# Substitutions in a nanobody against a Methanoregulaceae response regulator

The target was a response regulator from Methanoregulaceae, possibly a single domain of it: MALILIVEDNETIADSLSFFVKNFARYNTLVANSAEVAYDTLRKGVIPDLIILDIRLPGMDGIDFLSKIHRDTRLKKIKVIIHSSLPVDKVREDLEKRNIFIHHILEKPSSPGDLIATIQEALKENRKE

The starting nanobody, numbered sequentially along its chain, was: QVQLQESGGGLVQSGGSLRLSCAASRNISIFFDTGWYRQAPGNQRELVASIISNGFTNYVDSVKGRFTISRDIAENTVYLQMNSLNPEDTAVYYCKGIIFREGRAYHYWGKGTQVTVSS

All structures, gains, losses and neutral results described here were computed, not measured.

## The CDR loops and the target helices

Design 1 made the substitution F56->K in CDR2, where the phenylalanine had rested against target F19 and F20. It was far inferior by the score to the starting nanobody, which remained the reference. No reliable pose emerged, but a charged lysine probably made a poor partner for these aromatic rings.

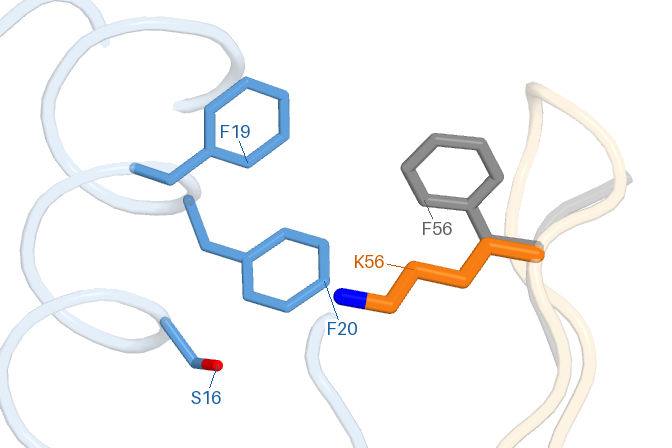
F56->K is overlaid on the reference pose, with the old side chain gray, the new one orange, and target S16, F19 and F20 blue. The close-ups each come from a single predicted structure, whose polar contacts are dashed; the description keeps to bonds found in a majority of the models.

Design 2 combined F32->W/N58->H/I98->T/G103->I. F32 had packed against target F24, P112, G113 and I116, and I98 against G113 and D114. N58 had grazed target P112, while the G103 backbone had hydrogen-bonded to K124. The predicted loss was large. With the complex uncertain, no single substitution could be blamed.

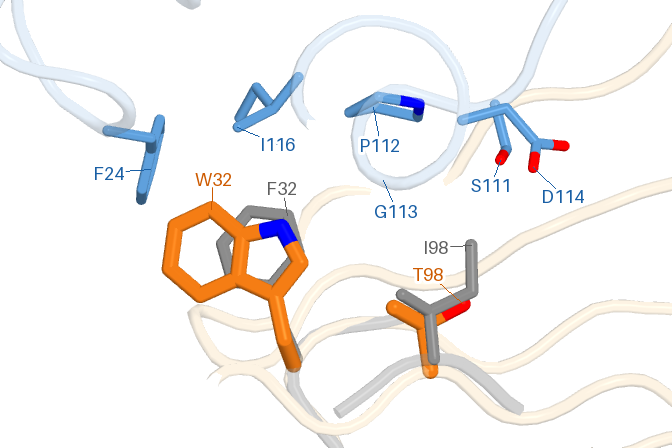
F32->W/I98->T is overlaid on the reference pose near target F24, G113, D114 and I116.

Design 3 carried F32->Y/D33->T/S50->G/N54->S. Beside F32, D33 had hydrogen-bonded to target S111 and the G113 backbone. S50 had brushed target S111 and P112, and N54 had leaned on F24. By the score, the design was far inferior. Its placement was unresolved, although losing the hydrogen-bonding carboxylate was one plausible cause.

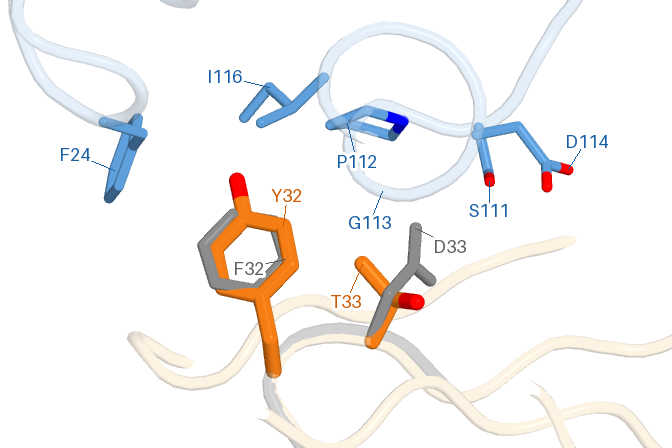
F32->Y/D33->T appears on the reference pose with target F24, S111 and G113.

In design 4, T34->I/F56->G/N58->Y/H107->N, only F56 had made substantial contact, with target F19 and F20. T34 had lacked a steady partner, N58 had skimmed target P112, and H107 had lightly touched D114 and A117. A large predicted loss followed, without a dependable pose. Removal of the F56 ring was a likely contributor, as in design 1.

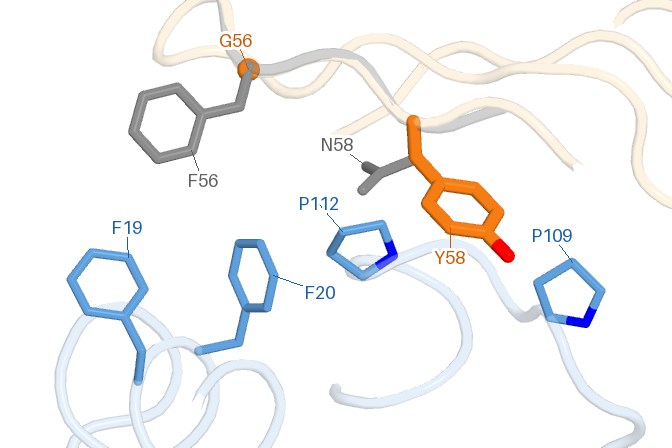
F56->G/N58->Y is superimposed on the reference pose beside target F19, F20 and P112.

Design 5 introduced F32->L/D33->Q/I52->N/F100->G. F32 and D33 had both met target G113; I52 had contacted target F24 and P112; and F100 had covered target G113, I116, A117 and Q120. It proved far inferior by the score and could not be placed with confidence. The combined reduction in nonpolar surface may have mattered.

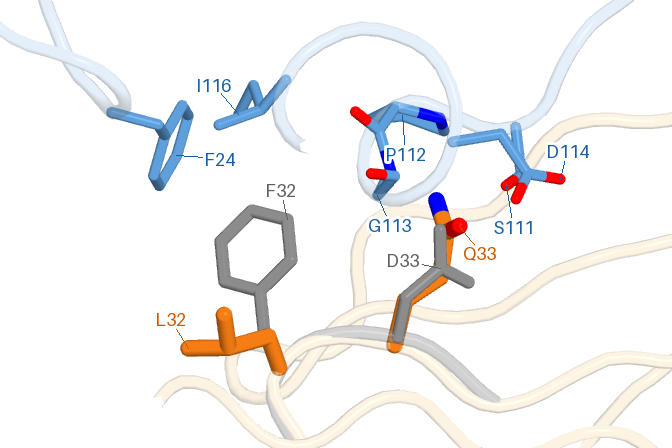
F32->L/D33->Q is drawn on the reference pose with target F24, S111, G113 and I116.

Design 6 made only I52->Y, at the CDR2 contact with target F24 and P112. This produced a large predicted loss. The new contacts were uncertain, but tyrosine was possibly too bulky or polar for the space that isoleucine had filled.

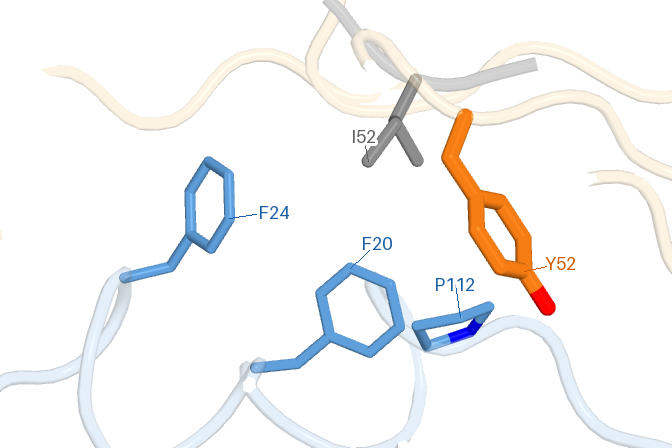
I52->Y is shown with target F20, F24 and P112.

## CDR3 at target D114 and CDR2 at target F24

Design 7 comprised N54->V/F56->M/K96->Q/I98->L. N54 and F56 had faced the target's phenylalanines, while K96 had formed a salt bridge with target D114, against which I98 also packed. The result was far inferior by the score, with no trustworthy pose. Glutamine could not supply lysine's charge, which offered one possible explanation.

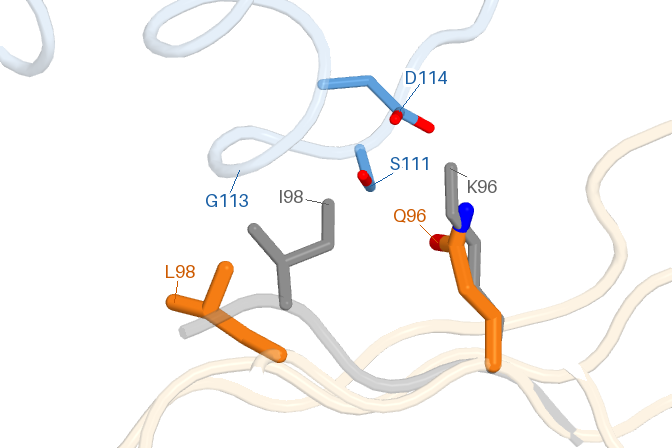
K96->Q/I98->L is overlaid on the reference pose near target S111, G113 and D114.

Design 8, I52->M/N54->M/K96->T/I98->N, changed the CDR2 pair touching target F24 and the CDR3 pair touching target D114. Again the predicted loss was large and the pose unresolved. This fitted a need for the K96 charge without isolating it. The starting nanobody was still the reference.

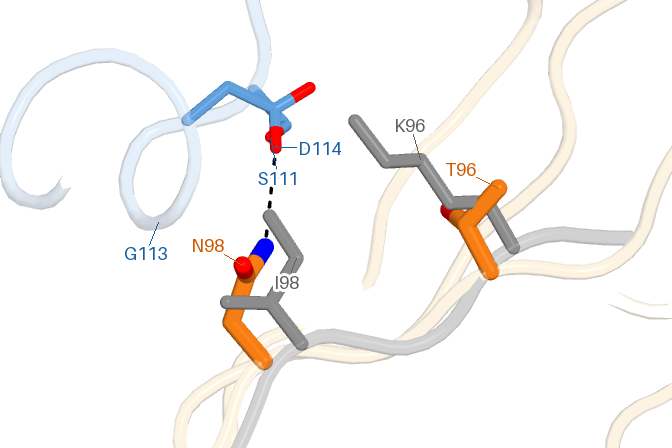
K96->T/I98->N is shown beside target S111, G113 and D114.

## Around target P112 and the aromatic patch

Design 9 made D33->E/I52->L/N58->Y/R104->P. D33 had hydrogen-bonded to target S111 and G113, and I52 had lain against F24 and P112. N58 had made only glancing contact with target P112, as had R104 with Q120 and K124. The design was superior by the score and became the reference.

E33 and L52 kept their predecessors' contacts, Y58 packed against target F20 and P112, and P104 grazed E121. Elsewhere, F56 reached target F24, while F32 lost target P112 and F100 lost G113 and Q120. Broader coverage of the aromatic patch may have helped, but the substitutions were not separated.

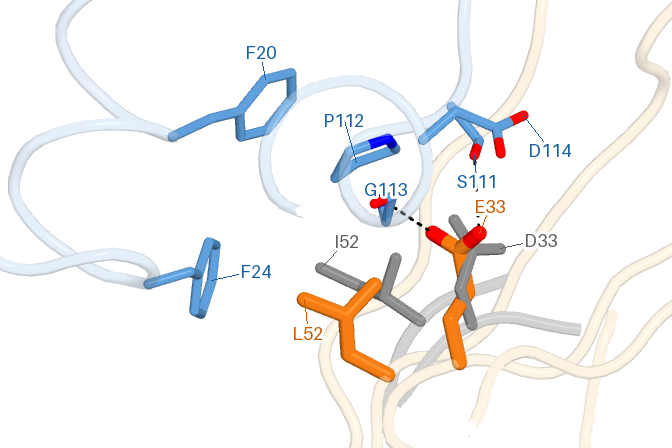
D33->E/I52->L is shown with target F24, S111, P112 and G113.

Design 10 applied the reversal L52->I where leucine had met target F24 and P112. It was about level by the score, so L52 stayed. Isoleucine touched the same residues, suggesting that either aliphatic side chain fitted and that the preceding gain arose elsewhere.

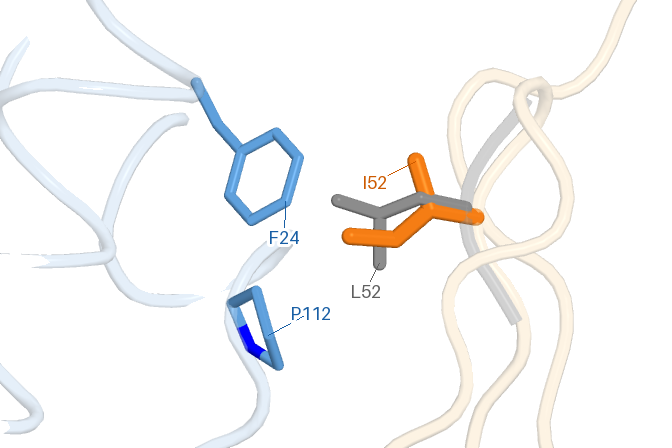
L52->I is shown against target F24 and P112.

Design 11, F56->Y, added a hydroxyl to the ring contacting target F19, F20 and F24. The predicted effect was essentially neutral, and the reference kept F56. Tyrosine preserved those contacts. Set beside the lysine result, this implied that the aromatic ring was the useful feature.

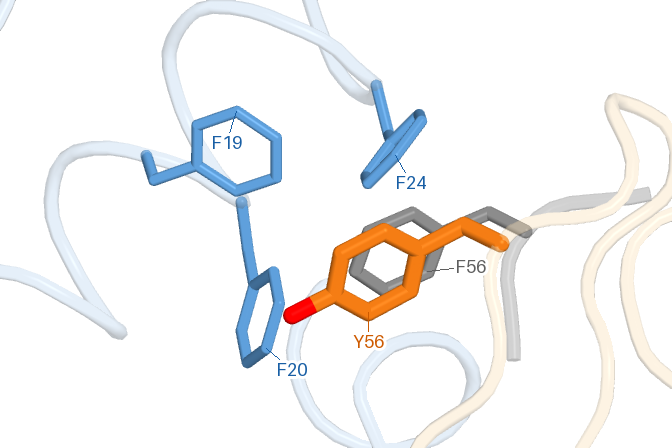
F56->Y is shown among target F19, F20 and F24.

## The target's C-terminal helix and neighboring contacts

Design 12 carried S53->N/F100->L/P104->R/H107->R. S53 had made no persistent contact, and F100 had packed against target I116 and A117. P104 and H107 had only brushed target E121 and D114, respectively. A predicted gain made this the new reference.

R107 formed salt bridges with target D114 and E121 and a hydrogen bond with T118. Its long, positive side chain plausibly suited this acidic helix face, though its contribution was not isolated. L100 retained target A117, N53 had no steady partner, and R104 lay near the like-charged target K124. Binder Y37 lost its hydrogen bond to target D114, L52 its contact with P112, and I98 its contact with G113.

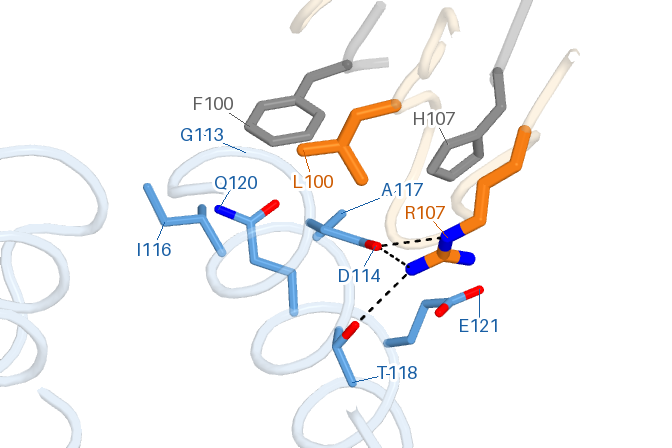
F100->L/H107->R is shown with target D114, A117, T118 and E121.

Design 13 made R104->P alone, replacing the arginine near target K124. It was superior by the score and was carried forward as the reference. Proline packed against target E121. Relief of charge repulsion was a likely reason, and the ring may also have steadied CDR3. Design 12 had thus apparently gained despite one unfavorable substitution.

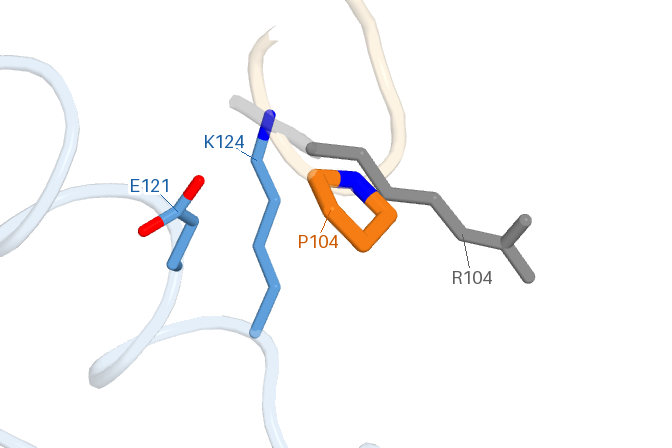
R104->P is shown beside target E121 and K124.

Design 14 introduced F32->Y where the ring had touched target G113 and I116. Little changed by the score, and F32 was retained. Tyrosine kept only the G113 contact, so packing against I116 seemed dispensable here. The same substitution might not have caused the loss in design 3, although that background differed.

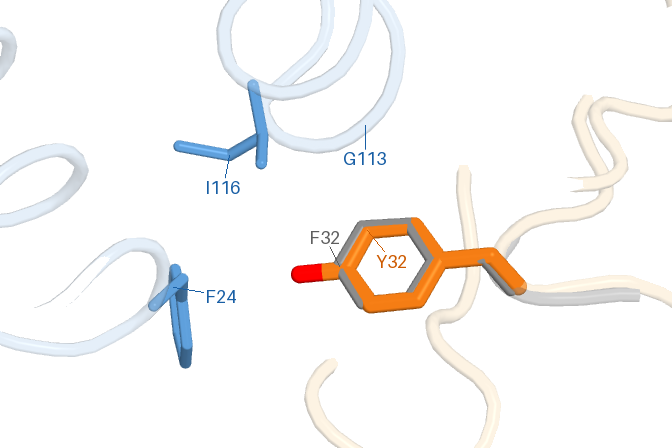
F32->Y is shown with target F24, G113 and I116.

Design 15 combined N54->S/F56->L/L100->G/A105->Y. N54 had grazed target F24, F56 had spanned the aromatic patch, L100 had met target A117, and the A105 backbone had hydrogen-bonded to E121. The outcome was a predicted loss, leaving the reference unchanged.

Y105 kept the backbone bond, packed against target A117 and E121, and hydrogen-bonded to Q120. Binder F32 gained target A117, and Y58 gained F19 and F24. However, L56 held only target F24, S54 and G100 had no steady contacts, and target E121 lost both its packing with P104 and its salt bridge with R107. These losses presumably outweighed the additions.

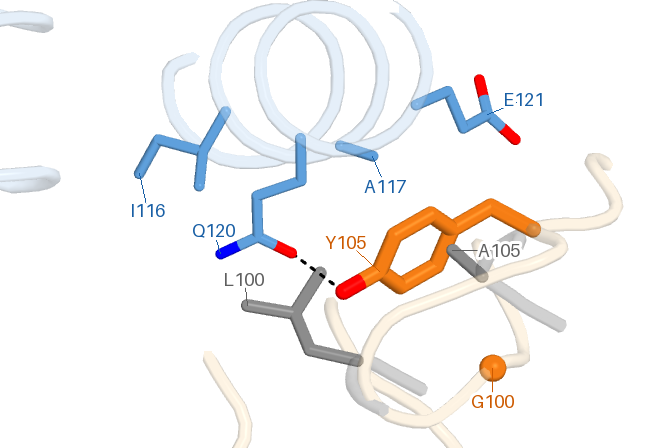
L100->G/A105->Y is shown with target I116, A117, Q120 and E121.

## The whole interface

Design 13 was the best overall and far superior by the score to the start. It carried D33->E/I52->L/S53->N/N58->Y/F100->L/R104->P/H107->R.

Its sequence was: QVQLQESGGGLVQSGGSLRLSCAASRNISIFFETGWYRQAPGNQRELVASILNNGFTYYVDSVKGRFTISRDIAENTVYLQMNSLNPEDTAVYYCKGIILREGPAYRYWGKGTQVTVSS

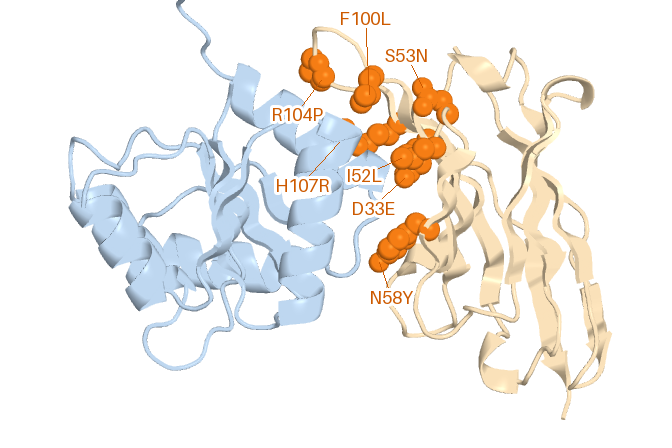
The final complex shows the target in pale blue and the binder in pale orange, with side chains that differ from the start as orange spheres.

Against target F19, F20 and F24, the predictions favored phenylalanine or tyrosine at binder position 56 and leucine or isoleucine at 52. Near target E121 and K124, they favored proline over arginine at 104, while position 32 accepted phenylalanine or tyrosine. Less directly, modelled contacts and grouped substitutions supported tyrosine at 58, a carboxylate at 33 for target S111 and G113, nonpolar side chains at 98 and 100, and positive charges at 96 and 107 for target D114 and E121. The predictions argued against lysine at 56, tyrosine at 52, a positive charge beside target K124, and combinations that stripped away the aromatic packing or the salt bridges.